# Mutating a minibinder against an archaeal HTH OST-type domain

Target sequence: MIGAYAIQAALADGATSTFLSYQRAVQPALPSAPSFEELQRATFRDMVKEAYKALKAEGVKDRQMCDGQIFMWLHDAYGFKASRADFKRMLIRAAEEDPEIQVSRDRSGILYVKVRSR

Starting binder sequence: SRRRRRRRRYRRLVAFLKRKLKKYSREELERLARDVAYYFGLSEEFIEKFSDNPEDLIELISELLAAVFMSGLLSQ

The target came from an HTH OST-type domain-containing protein of a Candidatus Bathyarchaeota archaeon. Its binding site included a largely hydrophobic helical surface (I7, L11, F19, F36, L39, T43, M47), polar residues such as Q40 and D46, and a helix end running into a loop (H75 to K81). The binder had 76 residues and four helices. All structures and binding effects described here came from computation, not experiment.

Each candidate was compared with the parent sequence, meaning the best design up to that point. Mutations always refer to the binder.

## 1. Y39T and L42K

On a first computed look, Y39T with L42K seemed binding-neutral. In binder helix 2, Y39 had rested against target S17 and F36, whereas the smaller threonine met target F19. Loop residue L42 had made no lasting contact, and lysine only grazed target A10. The tyrosine ring appeared dispensable here. The starting design remained the parent sequence.

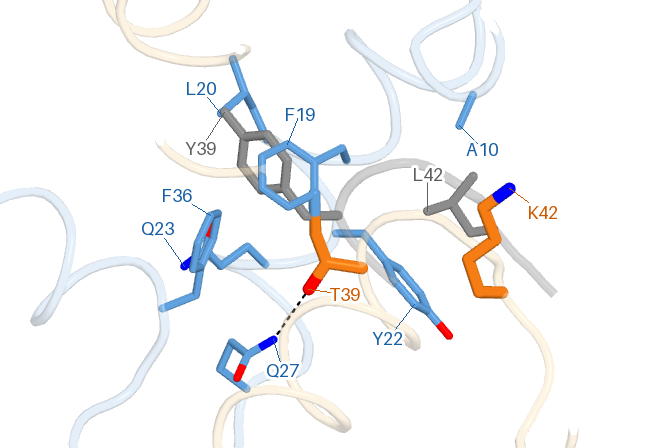
Y39T and L42K near target A10, F19 and F36, with old side chains in gray, new ones in orange and target residues in blue. Only one of the repeated predictions is pictured each time, with dashes for its possible hydrogen bonds; only those that persist from model to model count as bonds in the text.

## 2. L17F and L64A

The L17F/L64A variant's predicted affinity sank far below that of the parent sequence. In helix 1, phenylalanine kept the contact of L17 with target T43 and also reached M47. In helix 4, alanine gave up the contact of L64 with target I7 and lay against F36 instead. Binder L65 lost target T43, and binder F69 traded target Q40 for F44. Crowding by the ring or a cavity left by alanine could have been responsible. Neither mutation was kept.

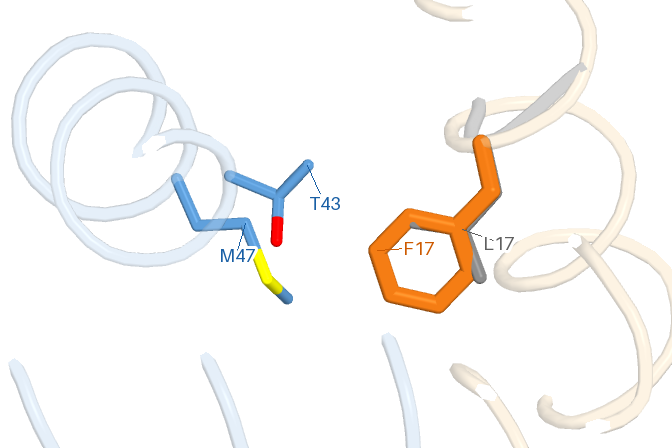
L17F beside target T43 and M47, with the old binder laid onto the new pose.

## 3. R9Q and L65M

According to the prediction, R9Q with L65M made the binder better at holding the target. In helix 1, glutamine lost arginine's salt bridge to target D76 but kept the hydrogen bonds to the backbone of target H75 and D76, and still lay along Y78 and G79. This suggested that donating hydrogen bonds mattered more than carrying a charge.

In helix 4, methionine covered the same target residues as leucine: F36, L39, Q40 and T43. The pose shifted, bringing binder Y10 to target Q8 and binder L64 to target L11. Neither mutation could be credited alone, and both entered the parent sequence.

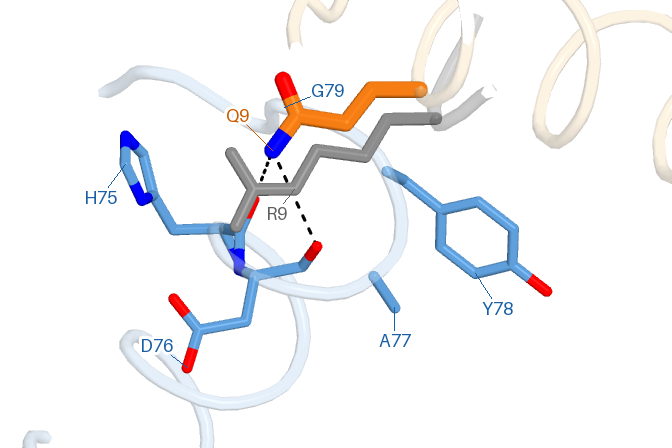
R9Q against the target stretch from H75 to G79.

## 4. K20I and K49A

K20I with K49A was modelled as a probable impairment. K20, in helix 1, had formed a salt bridge with target D46 while touching A42 and T43. Isoleucine, uncharged and shorter, retained only T43. Position 49 in helix 3 had no persistent target contact in either form, so the change at 20 was the more obvious suspect, though it was not isolated. The candidate was dropped.

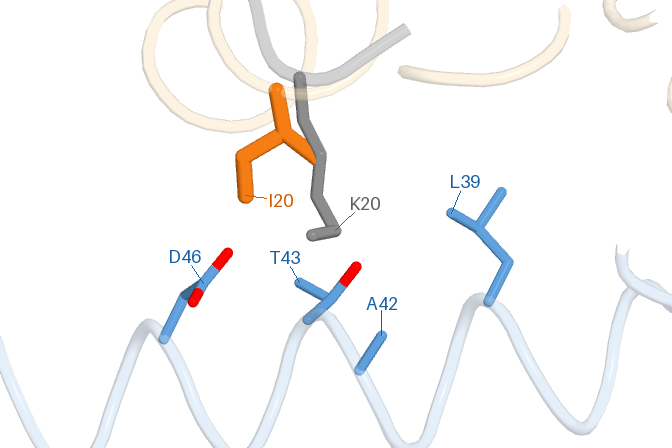
K20I near target A42, T43 and D46.

## 5. Y10F and Y39I

A quick reading of the prediction put Y10F with Y39I at about binding-neutral. Without its hydroxyl, binder residue 10 in helix 1 moved from target Q8 to the nonpolar I7. Isoleucine at 39 kept tyrosine's contacts with target Y22 and F36 and added F19. Meanwhile, binder F40 and L64 both lost target L11, and L64 also left I7. Gains and losses may have cancelled, and the parent sequence stood.

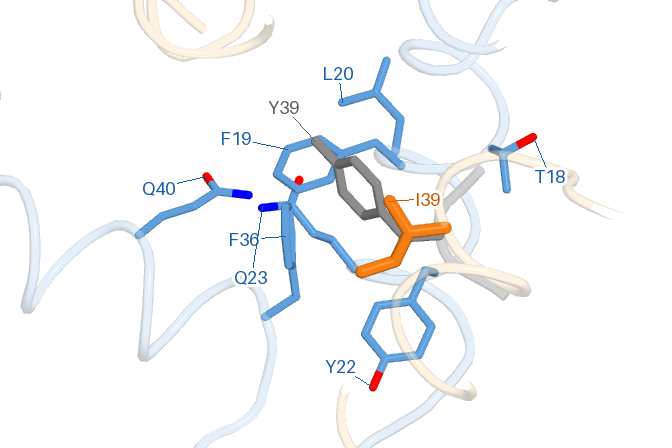
Y39I among target F19, Y22 and F36.

## 6. Q9L and S75A

The computed affinity of the Q9L/S75A variant fell well short of the parent sequence's. Leucine still lay against target Y78 and G79, but its side chain could not hydrogen-bond to the backbone of H75 and D76. In the binder's tail, alanine lost the hydrogen bond from S75 to target D86 and found no other partner. Both mutations removed polar links without replacing them, which plausibly explained the drop. Both were discarded.

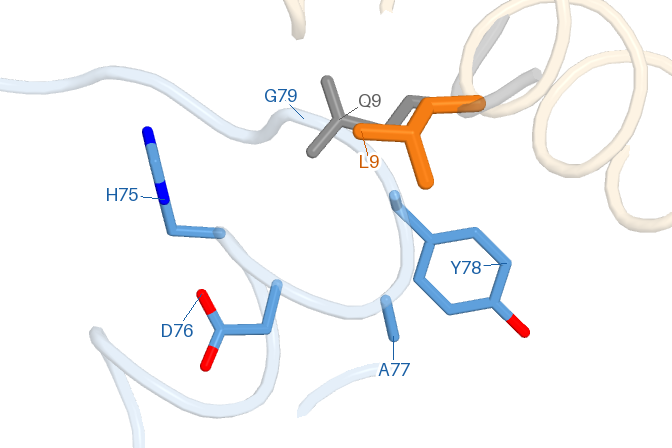
Q9L beside target H75, D76, Y78 and G79.

## 7. F40I and G41M

The prediction had F40I with G41M making the binder much worse at holding the target. From helix 2, F40 had spanned target L11, F19 and F36, while isoleucine reached only F19. Methionine in the following loop gained target T18, but replaced a glycine whose flexibility may have suited the turn. Binder L64 also lost target L11. Thinner hydrophobic coverage, a strained loop or both could have been the cause, and neither mutation was retained.

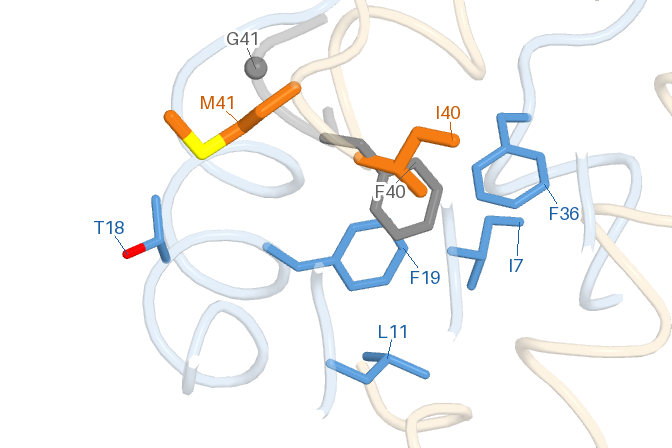
F40I and G41M near target L11, T18, F19 and F36.

## 8. Y10F and L73M

Y10F with L73M came out of the calculation as a probable wash. Binder residue 10 lost target Q8, and tail residue 73 lost target T16, with no stable replacement for either. Binder L64 also slipped off target I7 and L11. The contacts did not explain why these losses cost so little. The parent sequence was unchanged.

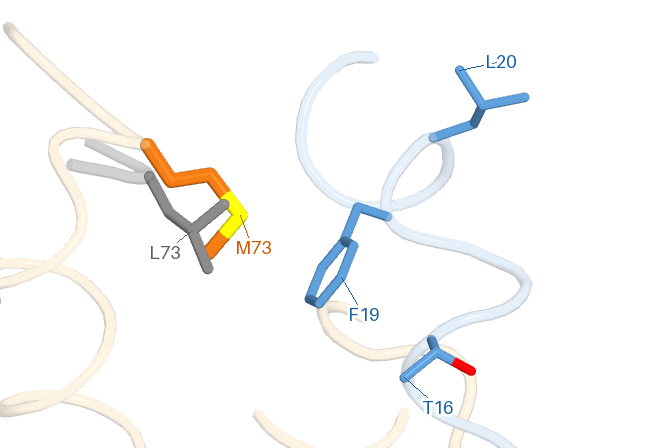
L73M near target T16, F19 and L20.

## 9. Q9G

At first pass, Q9G seemed to hurt predicted binding badly. Glycine lost the hydrogen bonds to the backbone of target H75 and D76 and only brushed A77 and Y78. Nearby, binder R12 lost target A77 and binder F16 lost target Y78.

This single mutation showed that position 9 mattered in the model. Arginine and glutamine could both donate to the exposed backbone carbonyls at the target's helix end, whereas leucine and glycine could not. Glycine may also have loosened binder helix 1. Q9 stayed.

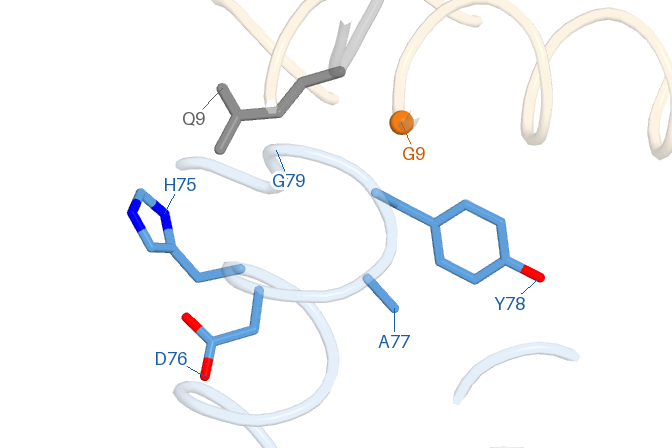
Q9G facing target H75, D76, A77 and Y78.

## 10. L21M and F69E

The L21M/F69E variant's modelled affinity dropped far beneath the parent sequence's. In helix 1, methionine preserved the contact of L21 with target L39. In helix 4, F69 had nestled among target Q40, T43, M47 and F80, with a backbone-to-backbone hydrogen bond to K81. Glutamate only skimmed these residues, and the hydrogen bond disappeared. Putting a charge into this largely nonpolar pocket was the likelier cause. The candidate was set aside.

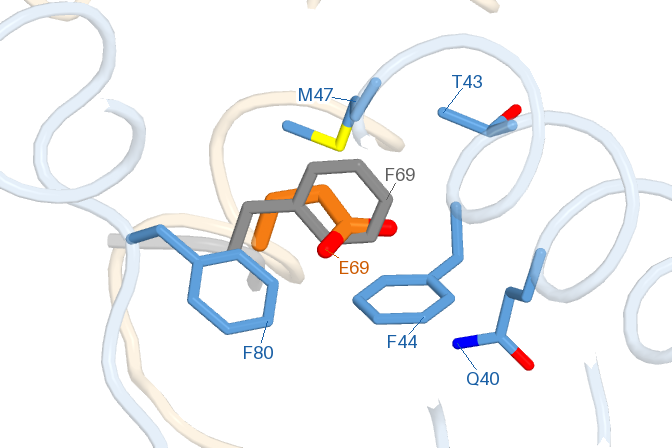
F69E among target Q40, T43, M47 and F80.

## 11. S75L and Q76L

By the prediction, S75L with Q76L improved the binder's hold on the target. In the tail, S75 had hydrogen-bonded to target D86, and Q76 had touched target L20. With the pose shifted, L75 settled against target F36, E37 and Q40, hydrogen-bonding to Q40 through its backbone. L76 reached target Q40, R41, F44 and M90, and binder L74 gained target F80.

The hydrogen bond to D86 was thus replaceable. Unlike the earlier alanine at 75, the leucines offered substantial nonpolar surface, which probably helped seat the tail. The pair was carried into the parent sequence.

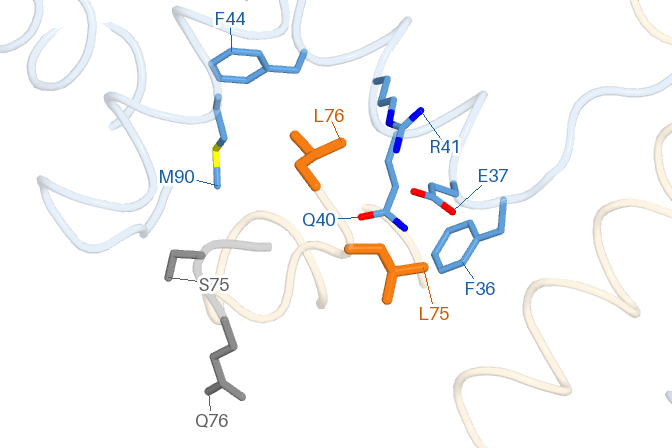
S75L and Q76L against target F36, E37, Q40, R41, F44 and M90, with the old binder laid onto the new pose.

## 12. V36A

V36A was computed to be a probable improvement. Both valine and alanine in binder helix 2 touched target F36, but with alanine present, binder F40 and L64 also reached that ring. The smaller side chain may have let its neighbors close around it, and alanine also favors helices more than valine does. Some contacts went, including binder L32 with target L39 and binder L74 with target F80. This mutation, made alone, joined the parent sequence.

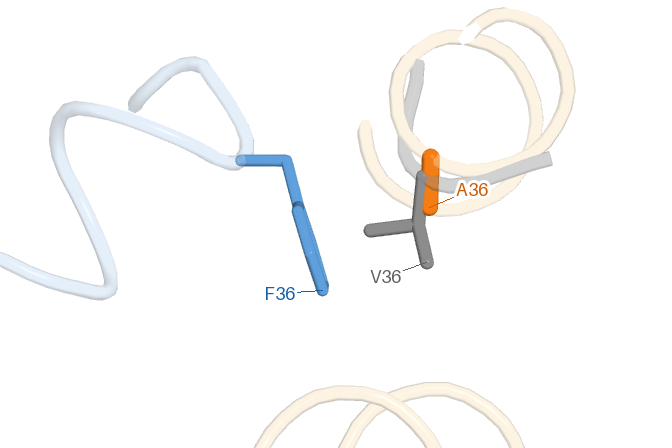
V36A beside target F36, with the old binder laid onto the new pose.

## 13. E28Q and Y38T

An initial look at E28Q with Y38T suggested no real change in predicted binding. In helix 2, glutamine hydrogen-bonded to the backbone of target S32, a residue glutamate had also bonded to, and stayed against A33. Threonine at 38 lost tyrosine's contact with target Q23. Neither the charge at 28 nor the ring at 38 appeared essential. The parent sequence was kept.

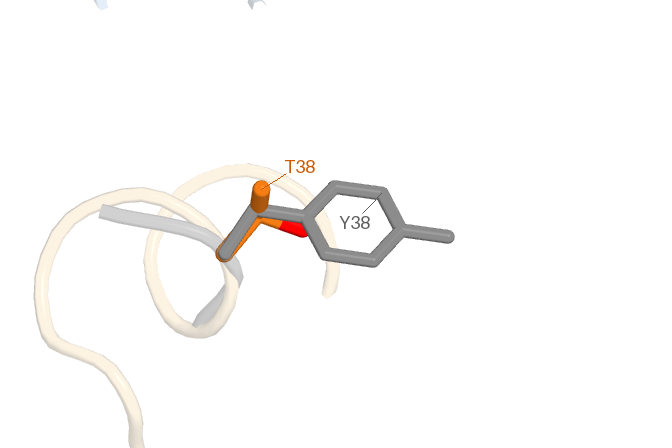
Y38T, with the old binder laid onto the new pose and no target residue close enough to be drawn.

## 14. M65L and S71T

The M65L/S71T variant's expected affinity stayed about level with the parent sequence's. Restoring leucine at 65 kept target F36, L39 and Q40 and added T43, while binder F16 lost T43. At 71 in helix 4, serine and threonine both made only glancing contact with target K81. These conservative mutations seemed to leave the interface chemistry much as it was, and neither was adopted.

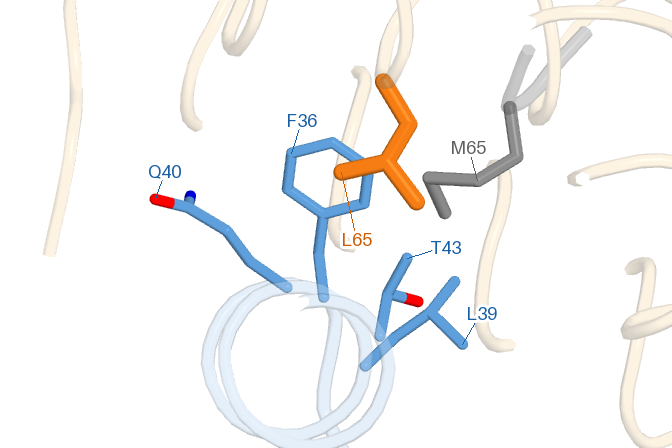
M65L against target F36, L39, Q40 and T43.

## 15. Y39I and M65L

According to the model, Y39I with M65L left the binder better able to hold the target. Neither position changed partners: residue 39 stayed on target F36, and residue 65 on target F36, L39 and Q40. Elsewhere, binder F16 gained target E50 and binder Y24 gained target L39. Binder K20 still touched target D46 but lost the salt bridge, so that bond was apparently not indispensable.

Each mutation had appeared before in a neutral pair, and the contacts did not clearly explain the gain this time. Both passed into the parent sequence.

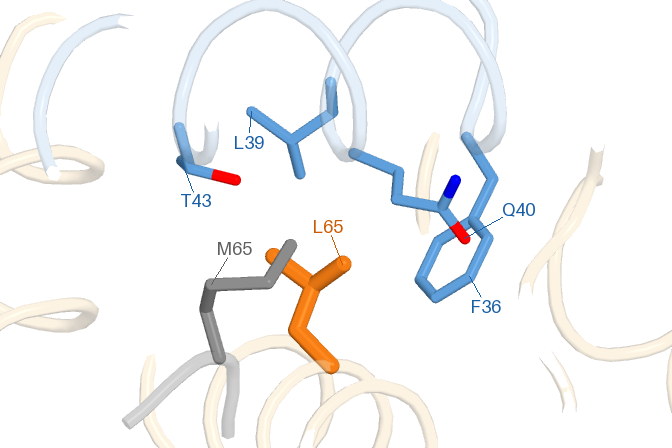
M65L with target F36, L39, Q40 and T43 around it.

## 16. L32H and F50Y

L32H with F50Y was predicted to make little difference on the target. In helix 2, histidine kept leucine's contacts with target P34, S35 and L39 and added hydrogen bonds to the backbone of P34 and S35. In helix 3, tyrosine touched target I2 as phenylalanine had. Binder Y24 lost target P34 and binder F40 lost target F19, perhaps offsetting the new bonds. Neither mutation was taken forward.

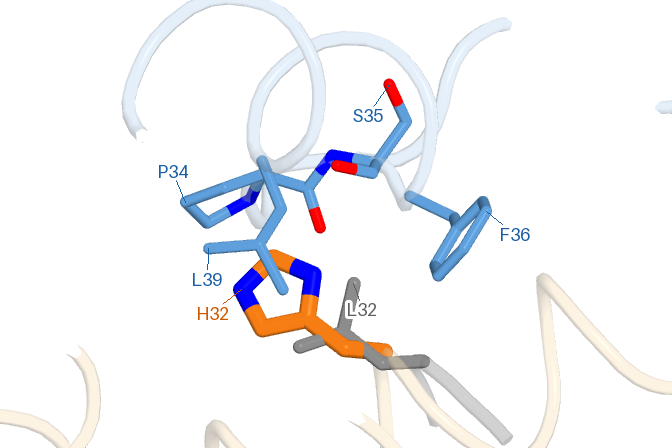
L32H beside target P34, S35 and L39.

## The resulting design

Candidate 15 was the best overall. It carried R9Q, V36A, Y39I, S75L and Q76L, with position 65 back at leucine. Its predicted binding was far better than that of the starting design, and its interface was modelled with confidence.

Final binder sequence: SRRRRRRRQYRRLVAFLKRKLKKYSREELERLARDAAYIFGLSEEFIEKFSDNPEDLIELISELLAAVFMSGLLLL

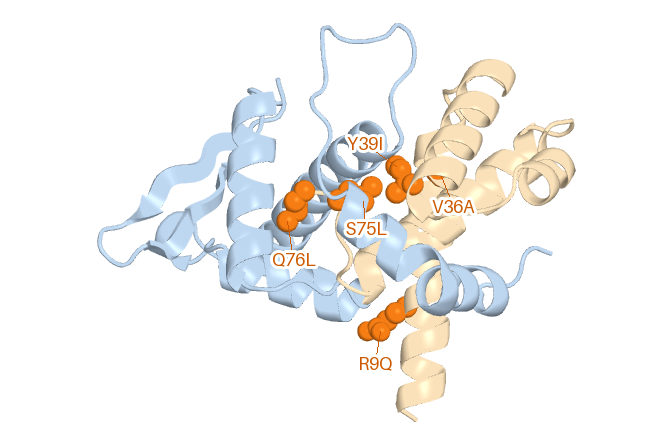
The final complex, with the target in pale blue, the binder in pale orange and side chains that differ from the start as orange spheres.

## What the predictions favored for this target

At binder position 9, the predictions favored a side chain able to donate hydrogen bonds to the backbone of target H75 and D76, with glutamine serving well. Around target F36, they favored a small alanine at binder position 36, surrounded by hydrophobic residues at 39, 40, 64 and 65. Leucine and methionine both fitted at 65. The best designs kept aromatic F40 toward target L11, F19 and F36, and F69 toward target M47 and F80. Leucines at binder 75 and 76 were favored as a pair, extending the interface across target F36, Q40 and M90.

The clearest thing to avoid was glycine at binder position 9. Leucine at 9, glutamate at 69, isoleucine at 20 or 40, methionine at 41, phenylalanine at 17 and alanine at 64 or 75 were also suspect, though each was seen only alongside another mutation. Binder positions 10, 28, 32, 38, 42, 50, 71 and 73 tolerated the substitutions tried with little predicted effect.